# Side-chain replacements in a minibinder against a YhgA-like protein

The target is a putative transposase, a YhgA-like domain-containing protein from Selenomonadaceae.

Target sequence: MEKEKKGRQYQDTVFRMYFNEETRLKEVAGALHGRSYAEEPLQIVTLDGTFLSQIKNDISFLLAGRNLIFLEHQSTANQNMPLRCLYYVCEQLRQYIPAKKLYQNTPIKLPSPEFHVFYTGSGNMPETCRIKLSDAYKKTGEEIHLELKVNFHNIAYDNAKVLLQKSRSIHDYSFFIDRIKRNMADGMERAQAIRKAMQYCEESNIMKEFLQQHEREVVDMVNFEWNQKDFEEAILEEGIERGLERGRAEGMERGMERGMKRGRAEGMEQGKVDIVLEMLRDKLPLETIARLSKFSMERVQELGRMHSLL

Starting binder sequence: MSDEEMMRKLYRILRRKFRRMMERRSKELREMKERGEATEEEAREDYAEFELEAREFLSSMIRRLYEILR

Computed backbone of the complex, before any changes:
């Protein structure tokens, strides 16, 4: 199980990169709805985490100002997806509607949310199904007061699947993931399996534009997610050689660690100062700035004078 | 300045500057890796620590603003 999750995390990364593009999302929405959105506006509004909230989804977008669509990738089935989608839509609407407006007399109009899961795993899963939040409730047989429905789509590569026939973007993504899986099943190491699949897809005119534009990024991002675990395993197996290399590495590591620590501290201080300067530019009260930032009033005043903001 | 205007301005500033802080640190760490001054793992760990400190600082500012406006 842990090895299977480790082997599938690259898919989430590729999914987010590939579908973070208006034309592809319009095509996907068109396939899901059975119509064309080529002439409609689309705004990607994906939750990427803020300092107030660590809620991140895969992709969300506003289509024609009317549809708020959430797309989630899964390489393994997750029974908590409706609950996660509830958190996503609540956070999205909270960002869309200031809390004070909830008390106004005029009704608030909302874009219509919809939720889709794209599954690429190898489990025996139906081609489509509907997943409901209410299935997770402890009480049964009683009136449901809150419901959320998620449309599940099995897009694991199979030419006969309807969504793959309707959407070139979904087809190409599914094909690419399947090629990577086949390469790894043939014994290729993860990075090699990905590079070979990219090569094969480019030569076959599958995802060609995306792969040409993002080849380096895909490999780097996938390697970043994986290297931590592989590195930990390799370290456990090379204990003897580490004794000799540790002496040299500790000397260089100590110097690099000190430089990184200083750079991190300087970057953090720079960020704090930049925030205070922007508050001064926006003319927030000096006493408020000092209280919020924990900078002394003297320091706030000095920064203001130094930058001609007072 | 009204409480609503102050809150709106602060949220806008913090959201934008958080993004800028993370972008700047990411660039700095990339350049350190290119110079051989950091490994991939070291850069990833430093970035995570930087993000945690930034989030704590900004969240505490919002918490303090709520206390001021109460």

All structures and binding effects described here come from computation, not from measurement.

## Interface edges and the target's Phe51 loop

The first design, Met1→Asp/Gly36→Met, shows no predicted change from the parent sequence. Binder Met1 rests on target Leu284, whereas Asp1 finds no steady partner, and loop position 36 only grazes target Met256 with either residue. The pose shifts and binder Leu10 leaves target Met279, so these nonpolar contacts appear dispensable.

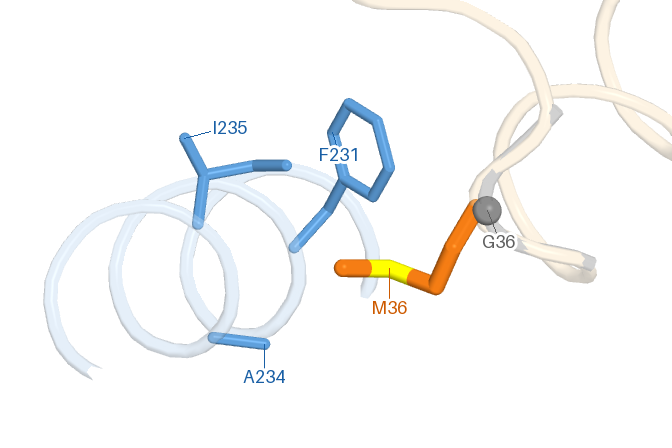
Gly36→Met with target Phe231, Ala234 and Ile235, the earlier binder overlaid on the new pose (old side chains gray, new orange, target residues blue). Dashes in these pictures mark polar contacts in a single prediction; the discussion ignores those that don't recur across predictions.

With Glu42→Met/Arg55→Gln, both in helix 2, the binder is predicted to bind about as strongly. Met42 extends the contact with target Met260 to Met256 and Glu257, while Gln55 stays against target Phe51 and adds a hydrogen bond to Gln54. Lost packing at binder Arg16 and Lys17 may offset these gains.

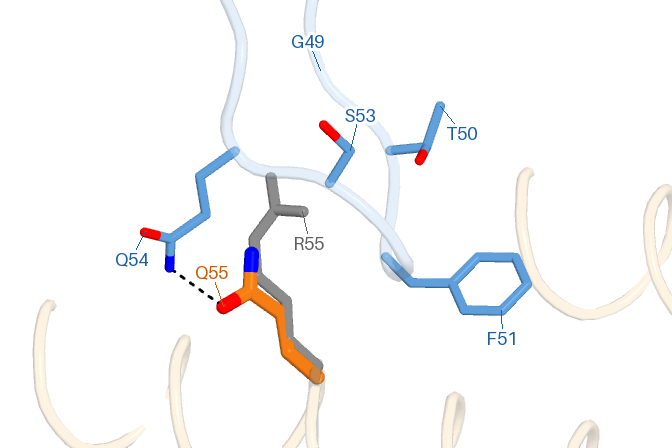
Arg55→Gln with target Gly49, Thr50, Phe51, Ser53 and Gln54.

## The target's central helix and neighboring surfaces

The design bearing Arg25→Met/Ile62→Val underperforms the parent sequence in the prediction. In helix 1, Arg25 hydrogen-bonds to the backbone of target Met260; methionine keeps the packing on target Arg264 but cannot donate that bond. Val62 retains target Phe51 and adds Leu52. The missing bond is a plausible cause, although the pose also shifts and sheds other contacts.

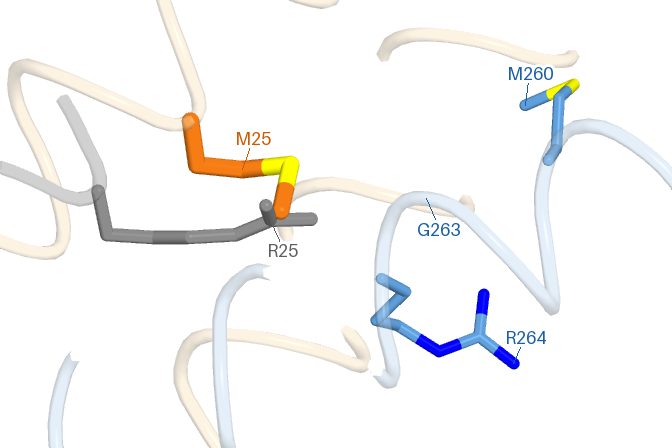
Arg25→Met with target Met260, Gly263 and Arg264.

Arg44→Lys/Phe50→Gln is a large predicted regression. Phe50, in helix 2, lies across target Arg264, Gly267 and Met268, where the glycine likely leaves room for a flat ring. Polar Gln50 loses Gly267, and binder Ala54 and Phe57 lose packing too. Position 44, previously without a steady partner, now reaches target Phe231, so the ring's removal is the likelier cause.

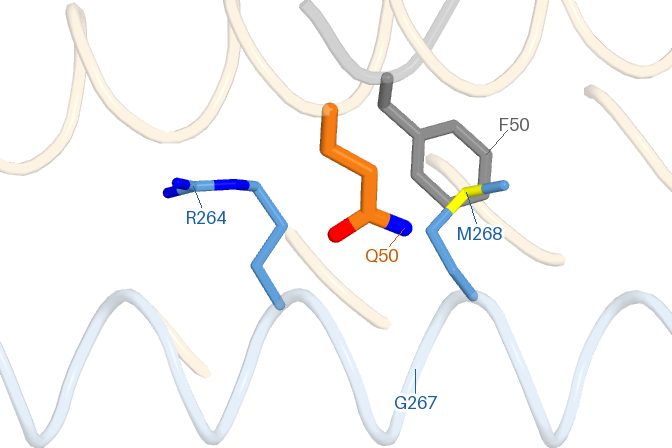
Phe50→Gln with target Arg264, Gly267 and Met268.

Given Glu4→Lys/Leu58→Tyr, the binder is expected to bind less strongly. Position 4 has no steady contact in either form. Leu58, in helix 2, sits between target Phe51 and Ile275, whereas Tyr58 trades Phe51 for Phe224. Binder Leu14 and Ile62 also leave Phe51, suggesting that the bulkier ring disturbs the fit against this loop.

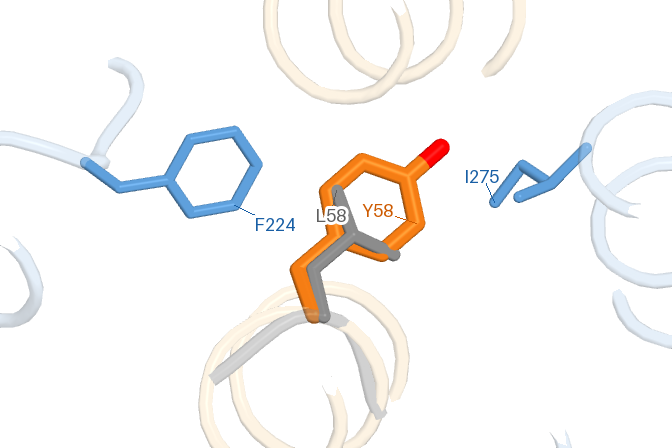
Leu58→Tyr with target Phe224 and Ile275, the earlier binder overlaid on the new pose.

The binder bearing Lys17→Ile/Phe50→Pro falls far below the parent sequence in the prediction, and cannot be placed reliably on the target. In the parent, Lys17 of helix 1 packs along target Asp274, Ile275 and Glu278 and forms a salt bridge with Glu278, which isoleucine cannot do. Proline removes the ring at position 50 and probably distorts helix 2.

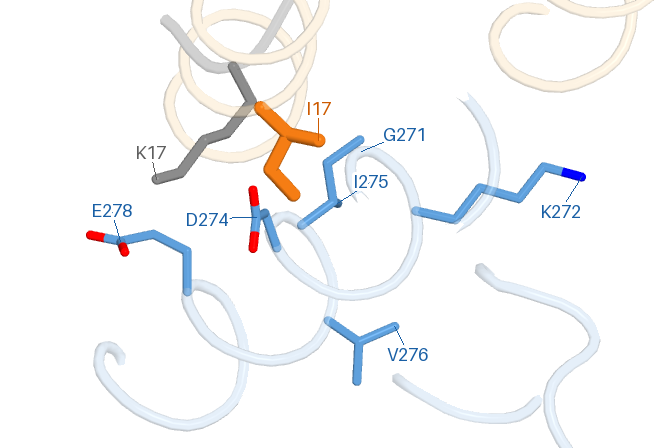
Lys17→Ile, overlaid on the earlier design's pose, with target Gly271, Lys272, Asp274, Ile275, Val276 and Glu278.

Ile13→Val/Ala43→Arg is a predicted step down. Ile13, in helix 1, spans target Glu278, Met279 and Asp282, but the shorter valine reaches only Glu278, and binder Met6, Leu14 and Lys17 each lose some packing. Position 43 merely brushes target Met260 before and after, so underfilling at position 13 is the more likely explanation.

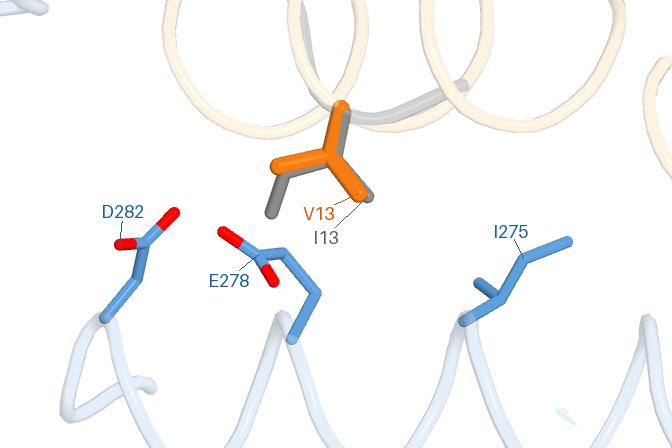
Ile13→Val with target Ile275, Glu278 and Asp282, the earlier binder overlaid on the new pose.

If the binder carries Met32→Gln/Asp46→Glu, its modelled binding is weaker. Met32, in helix 1, packs against target Met260, which the polar glutamine hardly reaches. Glu46, in helix 2, preserves both the packing on Met260 and Arg264 and the salt bridge with Arg264. The lost methionine pairing may be responsible, although the longer acid could contribute to the shift in pose.

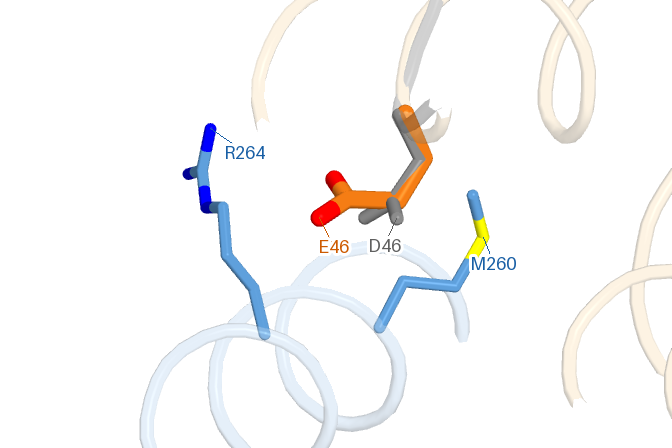
Asp46→Glu with target Met260 and Arg264, the earlier binder overlaid on the new pose.

The design bearing Lys17→Gln/Asp46→Ser is computed to perform much like the parent sequence. Gln17 keeps the lysine's packing but gives up the salt bridge to target Glu278. Ser46 still touches target Met260 but loses Arg264 and its salt bridge. Neither ion pair seems essential, perhaps because solvent-exposed charges gain little by pairing.

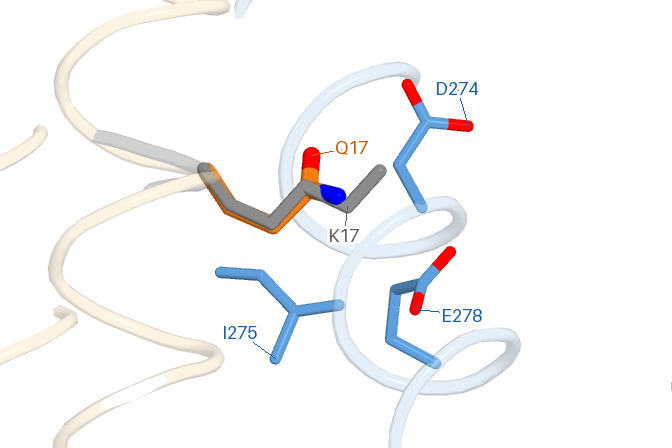
Lys17→Gln with target Asp274, Ile275 and Glu278, the earlier binder overlaid on the new pose.

## The target's Phe51 loop and residues 224 to 260

Glu34→Arg/Leu58→Asn is a predicted improvement and becomes the parent sequence. Asn58 exchanges the leucine's packing on target Phe51 and Ile275 for a hydrogen bond to the Phe51 backbone. In the shifted pose, binder Phe18 meets target Thr50 and binder Arg55 bonds to the backbone of target Gly49. Position 34, formerly without a steady partner, now skims target Arg242. A small amide may suit the loop's exposed backbone, but the two replacements cannot be credited separately.

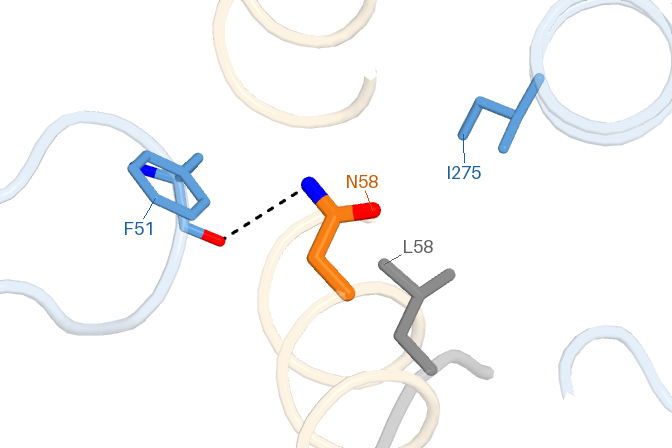
Leu58→Asn with target Phe51 and Ile275.

With Phe18→Met/Glu49→Asp, this new parent is expected to bind less strongly. Phe18, in helix 1, rests on target Thr50 and Phe51, while Met18 contacts target Glu232 instead, and the bond from binder Arg55 to target Gly49 disappears. Asp49 packs on target Arg264 as glutamate does. The rigid ring may help to hold the loop against the binder.

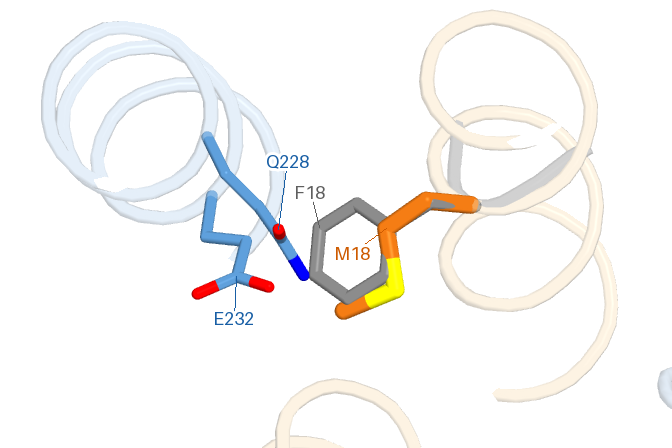
Phe18→Met with target Gln228 and Glu232, the earlier binder overlaid on the new pose.

The binder bearing Glu28→Asn/Ala38→Phe roughly matches the parent sequence in the prediction. Asn28 loses a marginal contact with target Gly263, while Phe38, in the loop between the helices, turns a glancing contact with target Met260 into packing. Binder Glu42 leaves Met260 at the same time, so one contact may simply substitute for another.

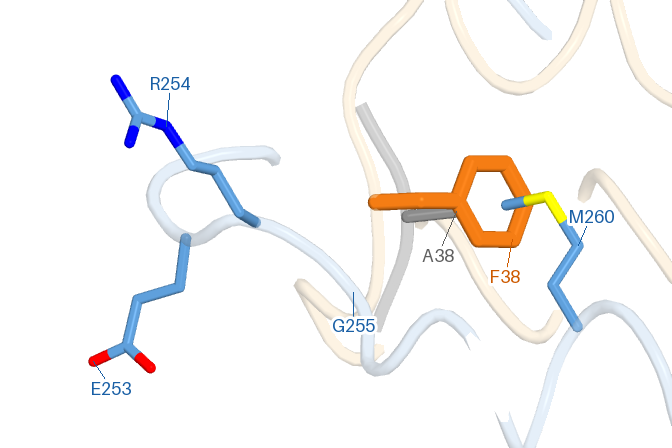
Ala38→Phe with target Glu253, Arg254, Gly255 and Met260, the earlier binder overlaid on the new pose.

Lys33→Ile/Glu49→Ile gives a predicted gain and is carried forward as the parent sequence. Lys33, in helix 1, contacts target Ile235 and Glu238 and bonds to the Ile235 backbone; in the new pose, Ile33 packs on target Phe224. Ile49 stays on target Arg264, whose aliphatic stem can suit a nonpolar partner. Binder Arg16 also forms a salt bridge with target Glu278. Added hydrophobic packing may explain the gain, though neither isoleucine is tested alone.

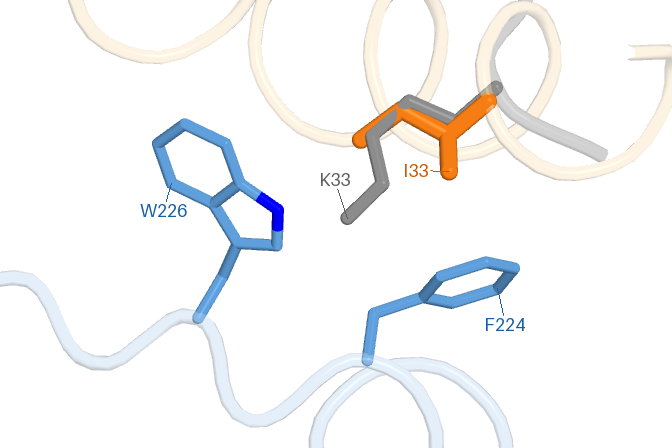
Lys33→Ile with target Phe224 and Trp226, the earlier binder overlaid on the new pose.

## Around target Gly263, Gly267 and Trp226

If the binder is edited by Arg25→Gln/Phe50→Tyr, it is predicted to bind less strongly. Arg25 here bonds to the backbones of target Met260 and Gly263, whereas Gln25 makes only a faint contact with target Arg264. Tyr50 retains all the phenylalanine's packing and adds a hydrogen bond to the target Gly267 backbone. The contacts therefore point to the loss of arginine, although a cost of burying the hydroxyl is possible.

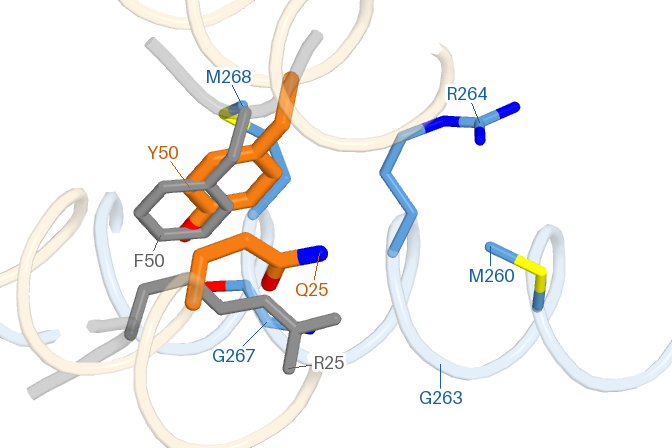
Phe50→Tyr and Arg25→Gln with target Met260, Gly263, Arg264, Gly267 and Met268.

The design bearing Arg25→Gln/Tyr47→Asn underperforms the parent sequence in the prediction. Gln25 again lacks the backbone bonds. Tyr47, in helix 2, packs on target Trp226 and Phe231, while the small, polar Asn47 has no steady partner. Either loss could account for the decline.

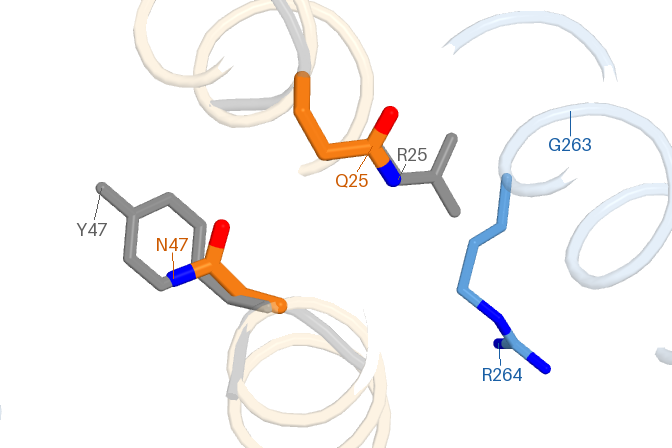
Arg25→Gln and Tyr47→Asn with target Gly263 and Arg264, the earlier binder overlaid on the new pose.

## What the target favors

The best design overall carries Lys33→Ile/Glu34→Arg/Glu49→Ile/Leu58→Asn. It is predicted to bind better than the starting binder, with a confidently modelled interface.

Final binder sequence: MSDEEMMRKLYRILRRKFRRMMERRSKELREMIRRGEATEEEAREDYAIFELEAREFNSSMIRRLYEILR

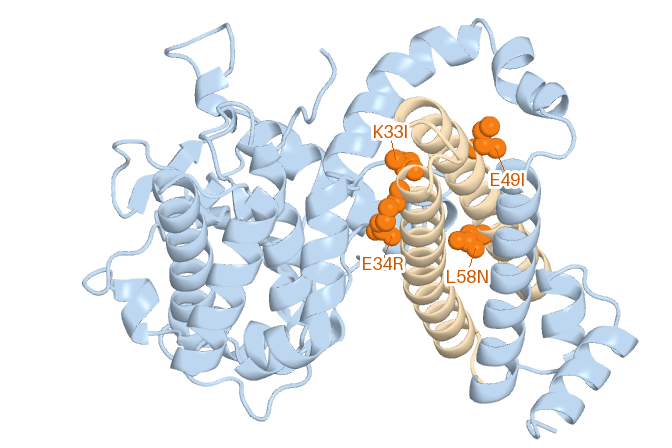
The whole final complex, with the target pale blue, the binder pale orange and side chains that differ from the start as orange spheres.

The predictions favor nonpolar packing along the target's helices: a phenylalanine at binder position 50 over target Gly267 and Met268, an isoleucine at 13 against Ile275 and Met279, and a methionine at 32 against Met260. They also favor arginine at binder position 25, where its long side chain donates hydrogen bonds to the target backbone. Binder Phe57, Met61, Leu65 and Ile68 extend the packing from target Ile275 to Leu292, but are not varied here.

Toward the target's aromatic residues, the predictions favor binder Ile33 on Phe224 and Tyr47 on Trp226 and Phe231, and retaining Phe18. Isoleucine at 49 and a small amide at 58 accompany the gains, although Asn58 has no steady target contact in the final model. There, binder Arg34 pairs with target Asp220 despite lying near Arg216. The salt bridges from binder positions 17 and 46 appear optional.

The predictions argue most strongly against glutamine or proline at binder position 50, and also against losing Arg25, shortening Ile13, making position 32 polar or placing tyrosine at 58. Because every design changes two residues, these preferences remain inferences.